# Mutating a minibinder against a bacterial response regulator receiver

Target, a bacterial response regulator receiver: MSLLSKIRTTLTTHKADLSGHPHDDFVDRRRRKRLNALAGSRVLIIDDSKTVCSMLGRMLRQNQYDVAVAYNGETGLRMIKEQLPELIFLDIVLPGINGFQVLRALRKSPMTKNIPVIMISGNAQATEKYYAERIGADDFMKKPFTRADVFHRMETFINNHRRLTRMAS

Starting design, a 76-residue minibinder: NKEKKIIKEIDQKFPQIDYLEAKLEKLEEDEDEEDEDEDEEDEEEKDEIKKKQTQLYKQILMLMRKLREVIEEENQ

Modelled complex:
């Protein structure tokens, strides 16, 4: 990178600082800085795999999310009603009631119908994605997943106020 | 073919789920009325509807697994 290029980058950064937080946006355009919701934003993971819950939970907590975990659908539904998470990762295959049934229950209730839901599956068939979306899922993530997979998908639900919502701008 | 038949069977479960959801909503609406004389029968019917819904969702997931097996078999 030439000296002139470095000078231009610095000048663009200073101009962006005069307009609030566009300094971070300028840097992100060159490396795509990860966008996060407000620290302490509540995320619920519903998955019967302790390994998946531990890995995903660790990724999310490292980015300042407040993470809760349920290992079955019934516990998941109870925790949703009690805690009103701001985003849910939901496995399709669960003991007892499965992820499709959990999702349908969420979409029926006015209190929970607007919570963004990312479905997770180790069996990433187009059929699972189609029916998940038909029932009301907002996104679909394959297992195994990377850190980039997780946060890239979450970014689509972050609005202008750094809050998680289905109607993010 | 086997794939199309399985997909059709899955699709047929959703109208059944929707019918059961409508029945459940009607029973829950009546529960908001203070008619305690029918509470036990209403709770038993709601439980039966919920069991039928759970079975339908289990059948959908089982059919999706069967579809995967058919697709994998055809790719051999």
């Amino acid at each position: 990178m030439s000296l002139l290029s470095k000078i231009r980058t610095t000048l663009t950064t200073h101009k962006a600082d005069l307009s609030g937080h566009p300094h971070d946006d300028f840097v992100d355009r060159r490396r795509r800085k990860r966008l996060n919701a407000l620290a302490g934003s509540r995320v619920l993971i519903i998955d019967d795999s302790k390994t998946v819950c531990s890995m995903l939970g660790r990724m999310l907590r490292q980015n300042q999310y407040d993470v809760a975990v349920a290992y079955n659908g019934e516990t998941g539904l109870r925790m949703i009603k009690e805690q009103l998470p701001e985003l849910i990762f939901l496995d399709i295959v669960l003991p007892g009631i499965n992820g499709f049934q959990v999702l349908r229950a969420l979409r029926k209730s006015p209190m929970t119908k607007n919570i963004p839901v990312i479905m997770i599956s180790g069996n990433a068939q187009a059929t699972e994605k189609y029916y998940a979306e038909r029932i009301g899922a907002d996104d679909f993530m394959k297992k195994p997943f990377t850190r980039a997979d997780v946060f890239h998908r979450m970014e689509t639900f972050i609005n202008n106020h750094r809050r998680l919502t289905r109607m993010a701008s | 073919n086997k794939e199309k038949k399985i997909i059709k069977e899955i699709d047929q479960k959703f109208p059944q789920i929707d019918y059961l959801e409508a029945k459940l909503e009607k029973l829950e609406e009546d529960e908001d009325e203070e008619d305690e004389d029918e509470d036990e029968e209403d709770e038993e019917e709601k439980d039966e509807i919920k069991k039928k819904q759970t079975q339908l969702y289990k059948q959908i997931l089982m059919l999706m697994r069967k579809l995967r097996e058919v697709i994998e078999e055809e790719n051999q």

In the starting model, two binder helices lay across a site that mixed nonpolar surface with basic side chains. On helix 1, binder I10 and F14 rested against target Y131, while binder D11, D18 and E21 formed salt bridges to target R134 or R104. On helix 2, binder Y57, L61 and M64 covered a surface that included target V93, N98, F100, Q101 and T127.

All structures and binding outcomes here are computed predictions, with no experimental measurements behind them. Each trial was built on the best design so far, called the baseline, and compared with it.

## Trial 1: K4L

There was reason to expect that K4L made binding to the target weaker. Neither lysine nor leucine at this helix 1 position held a steady contact with the target. Farther along the helix, binder E21 lost its packing and salt bridge with target R104, though the contacts did not explain how the mutation caused this. The starting design remained the baseline.

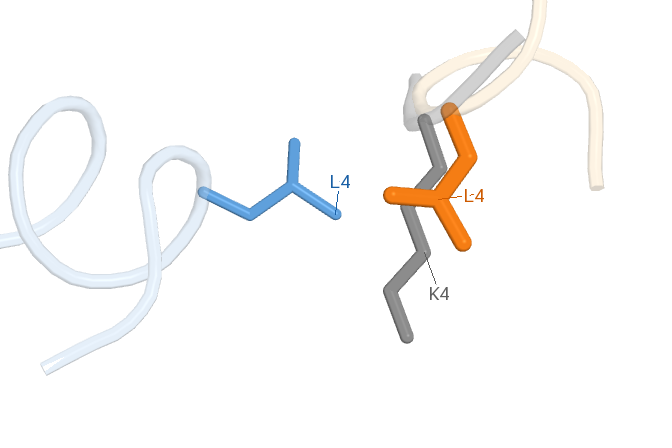
Binder K4L and target L4, with the old binder laid onto the new pose, the old side chain in gray, the new one in orange and the target residue in blue. Dashes in these pictures mark polar contacts in a single prediction; the text follows the consensus of the predictions, so the two can differ.

## Trial 2: I60V

For I60V, predicted binding was greatly weakened relative to the baseline. Binder I60, on helix 2, had no steady target contact, yet shortening it by one carbon left a variant that could not be placed reliably on the target. The isoleucine may have supported the packing of the helices or of neighbouring interface residues. The mutation was dropped.

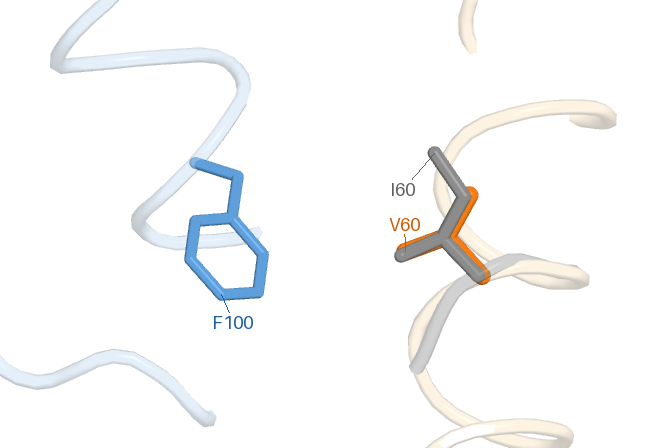
Binder I60V and target F100, with the variant laid onto the earlier design's pose.

## Trial 3: I10L

The I10L variant was predicted to bind far less tightly than the baseline. Binder I10 had rested against target Y131, whereas with leucine no dependable binding arrangement emerged. The two side chains share their size and nonpolar character but branch differently, so shape probably mattered at this point on helix 1. Isoleucine was retained.

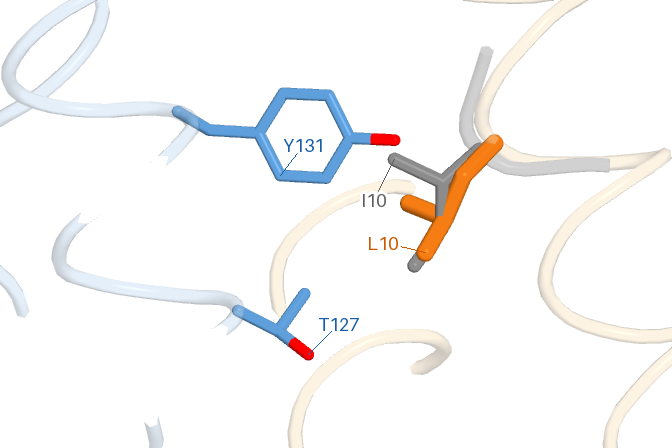
Binder I10L and target T127 and Y131, with the variant laid onto the earlier design's pose.

## Trial 4: Y57W

Y57W was expected to make binding stronger. On helix 2, the tyrosine had lain against target F100, Q101 and R104 and made a backbone hydrogen bond with target N98. Tryptophan kept these neighbours, with packing in place of the hydrogen bond. Binder I17 also met target R104 and binder L61 met target F100, while binder T54 lost its hydrogen bond to target Q101 and binder M64 lost contact with target E128.

The larger ring probably covered the aromatic and polar surface more fully, outweighing those losses. Y57W entered the baseline.

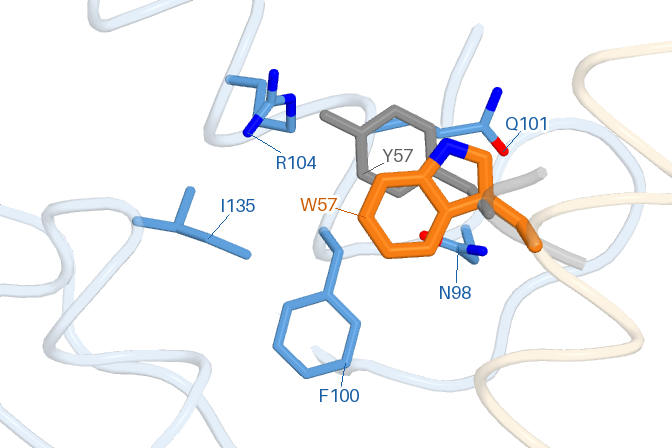
Binder Y57W with target N98, F100, Q101, R104 and I135.

## Trial 5: R65F

For R65F, the prediction was improved binding relative to the baseline. The arginine on helix 2 had no lasting partner on the target, but phenylalanine settled against target V93, plausibly burying more nonpolar surface. The hydrogen bonds from binder T54 to target Q101 and from binder W57 to target N98 returned, and binder F14 gained contact with target R134. The contacts just acquired by binder I17 and L61 disappeared. R65F was carried forward.

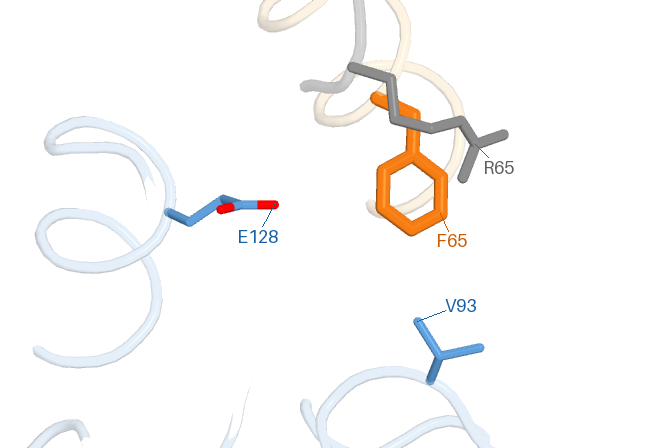
Binder R65F with target V93 and E128.

## Trial 6: K58N+E69K

The K58N+E69K variant was modelled as binding more tightly than the baseline. Binder K58, on helix 2, had only grazed target G96 and N98, whereas the shorter asparagine formed a hydrogen bond to that N98. Binder position 69 had no steady target contact with either charge. Binder L61 gained packing against target I92 and F100, and binder M64 lost a contact with target E128.

Pairing the asparagine amides was a plausible source of the gain, but neither mutation was tested alone. Both joined the baseline.

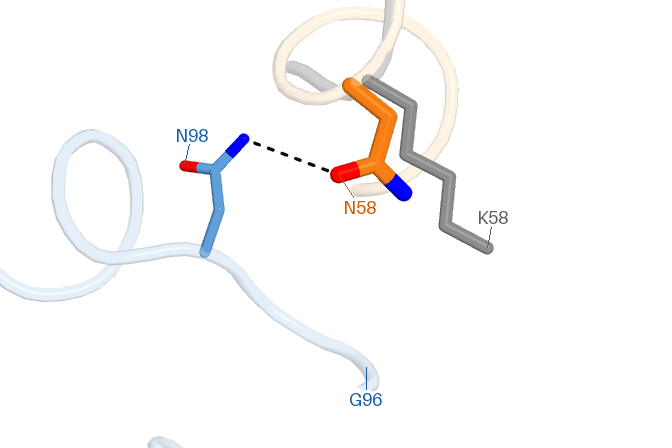
Binder K58N and target G96 and N98, with the old binder laid onto the new pose.

## Trial 7: D18E+R68H

There was reason to expect that D18E+R68H left binding about the same. On helix 1, glutamate only brushed target R104, where aspartate had formed a salt bridge. On helix 2, histidine kept the arginine's contact with target Q125 but lost its packing against target N123 and its salt bridge to target E128.

Meanwhile, binder E21 gained a salt bridge to target K108 and binder L61 reached target V93, which may have offset the losses. Neither mutation was kept.

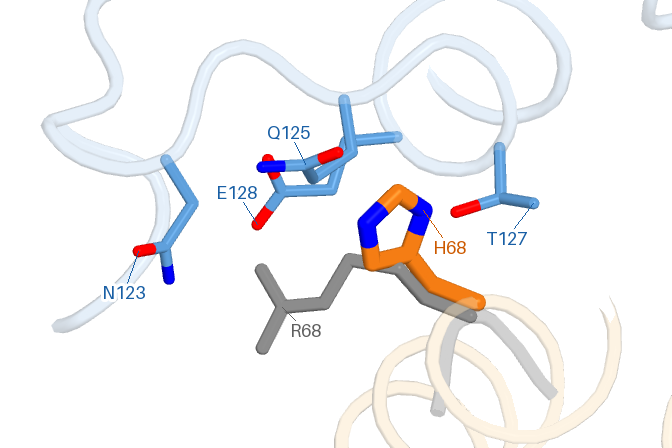
Binder R68H with target N123, Q125, T127 and E128.

## Trial 8: M64V

With M64V, computed binding improved over the baseline. The methionine on helix 2 had touched target F100, T127 and Y131. Valine touched target T127, E128 and Y131, and binder I60 now packed against target F100. Binder E21 also gained a salt bridge to target K108. In exchange, target Y131 lost its hydrogen bond with binder D11 and its contact with binder F14, and binder T54 parted from target I97.

A compact, less flexible side chain may have let the helix seat better around target F100. M64V became part of the baseline.

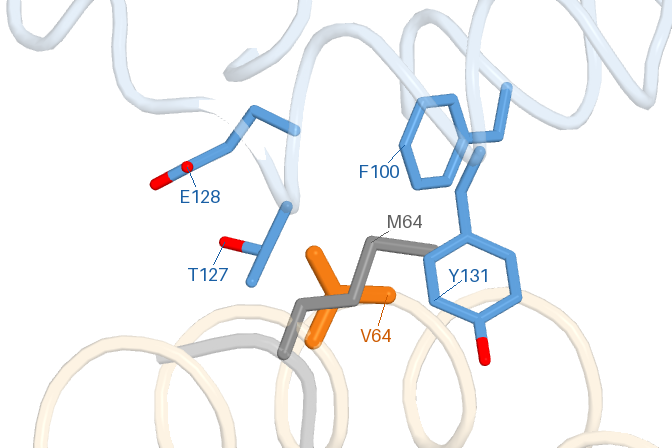
Binder M64V with target F100, T127, E128 and Y131.

## Trial 9: I7V

The I7V variant was predicted to bind about as tightly as the baseline. Binder I7, early in helix 1, lay against target L3 and L4, and valine preserved both contacts. The smaller branched side chain apparently sufficed for these leucines. With no gain, I7 stayed.

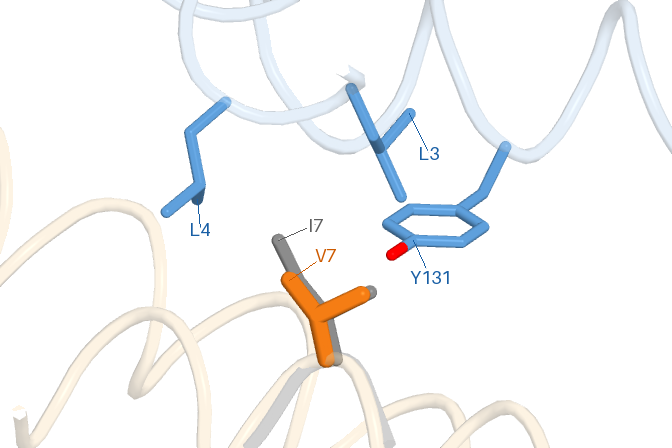
Binder I7V with target L3, L4 and Y131.

## Trial 10: D18E

D18E alone was expected to make binding neither appreciably stronger nor weaker. As in trial 7, the salt bridge to target R104 gave way to a glancing contact. This suggested that the bridge contributed little, perhaps because binder E21 also engaged that arginine. The baseline kept D18.

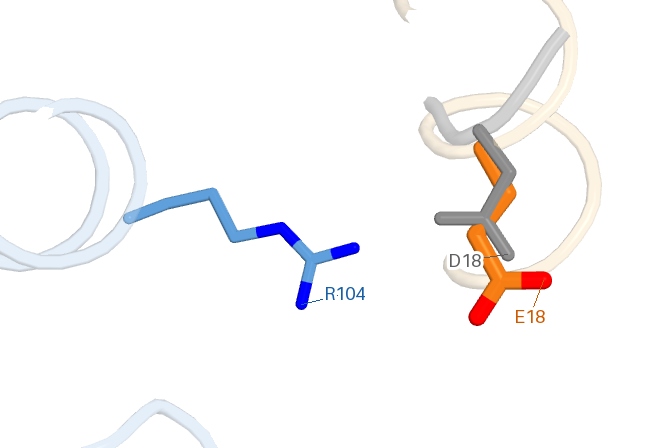
Binder D18E with target R104.

## Trial 11: E25D

For E25D, predicted binding was essentially unchanged from the baseline. Neither acid at this helix 1 position engaged the target steadily, so shortening the side chain while keeping its charge had no evident effect on the interface. The mutation was not adopted.

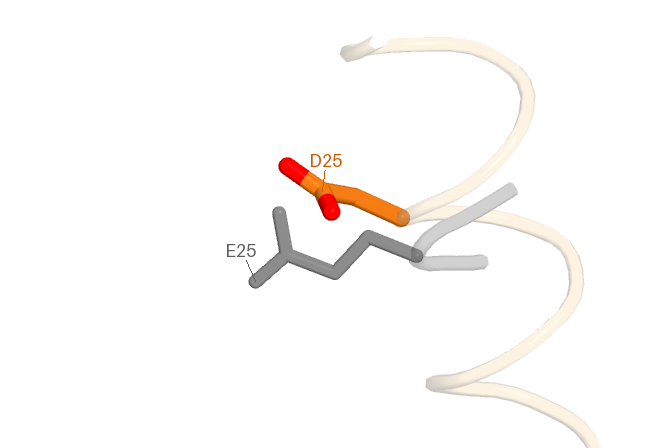
Binder E25D, with no target residue close enough to be drawn.

## Trial 12: E3A

The modelled complex with the E3A variant was about as tight as that with the baseline. Binder E3, near the start of helix 1, had touched target L4 and formed a salt bridge with target R8. Alanine kept only the leucine contact. Salt bridges at an interface's edge compete with water and often add little, which may have applied here. E3 was retained.

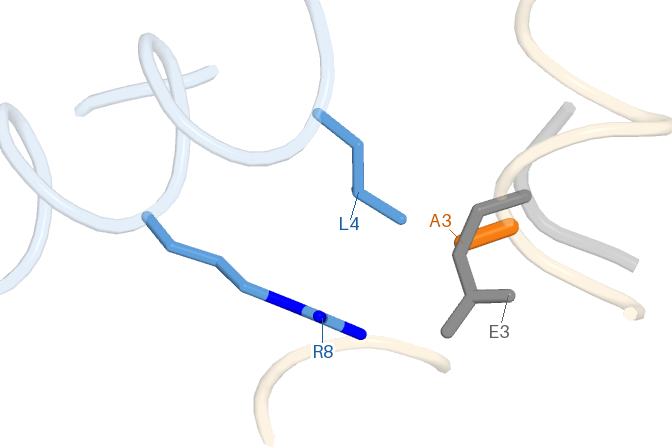
Binder E3A with target L4 and R8.

## Trial 13: L67H+E72K

There was reason to expect that L67H+E72K weakened binding. Both positions lay late in helix 2. Histidine kept the leucine's contact with target T127 and added packing and a hydrogen bond with target Y131, while binder V64 gained contact with target F100. Lysine lost the glutamate's faint touch on target Q125.

The added contacts did not explain the result. Partly burying a polar histidine or reversing a charge could have been costly, but the two effects were not separated. Both mutations were dropped.

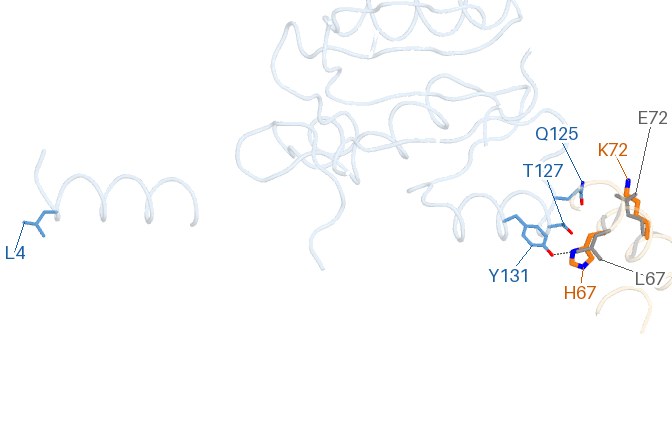
Binder L67H+E72K with target L4, Q125, T127 and Y131.

## Trial 14: D42V

For D42V, the binding prediction stayed roughly level with the baseline. This helix 2 position lay away from the target, and neither aspartate nor valine made a steady contact with it. The baseline was left as it was.

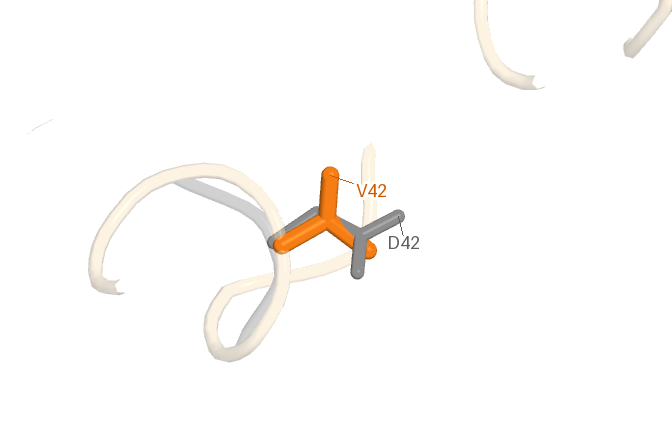
Binder D42V, with no target residue near enough to be shown.

## Trial 15: L61K

The L61K variant was predicted to bind less tightly than the baseline. From helix 2, lysine reached target I92, N98 and F100, just as leucine had. Binder V64 gained contact with target F100 and binder F65 with target I92, but binder I60 lost its packing against target F100, as did binder E21 against target R104.

Lysine's carbon chain could mimic leucine's contacts, but its charge was probably poorly accommodated on this largely nonpolar patch. L61 was retained.

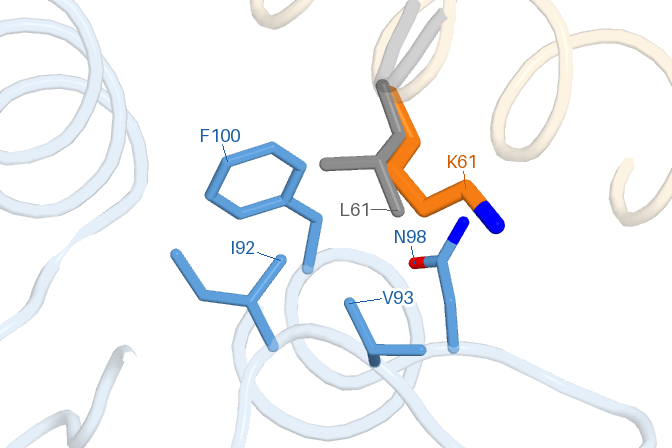
Binder L61K with target I92, V93, N98 and F100.

## The final design

The best design carried Y57W+K58N+M64V+R65F+E69K. It was predicted to bind far better than the starting design, and its interface was modelled with confidence.

Final sequence: NKEKKIIKEIDQKFPQIDYLEAKLEKLEEDEDEEDEDEDEEDEEEKDEIKKKQTQLWNQILMLVFKLRKVIEEENQ

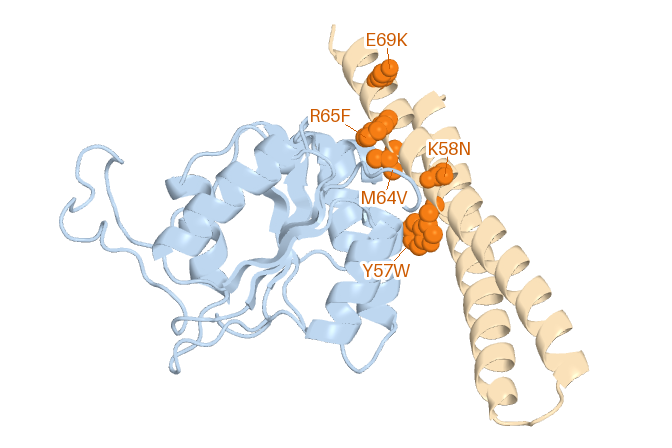
The whole final complex, with the target in pale blue, the binder in pale orange and the side chains that differ from the start as orange spheres.

## What this target wants from a binder

The predictions favored a closely fitted nonpolar face on helix 2, spanning target I92, V93, F100 and Y131. On the binder, this meant a large aromatic at W57, an uncharged aliphatic at L61, a compact side chain at V64 and another aromatic at F65. Isoleucine was strongly preferred over leucine at binder position 10 and over valine at position 60. Binder N58 supplied a hydrogen bond to target N98, although its benefit was seen only together with E69K.

Around this core, binder acids D11, D18 and E21 paired with target R134, R104 and K108, and binder E3 and E74 paired with target R8. The bridges from binder E3 and D18 could each be lost with little predicted effect, and the substitutions tried at binder positions 7, 25 and 42 were tolerated. The predictions argued against a positive charge at binder position 61, against the L67H+E72K pair, and against treating similar nonpolar side chains as interchangeable near target F100 and Y131.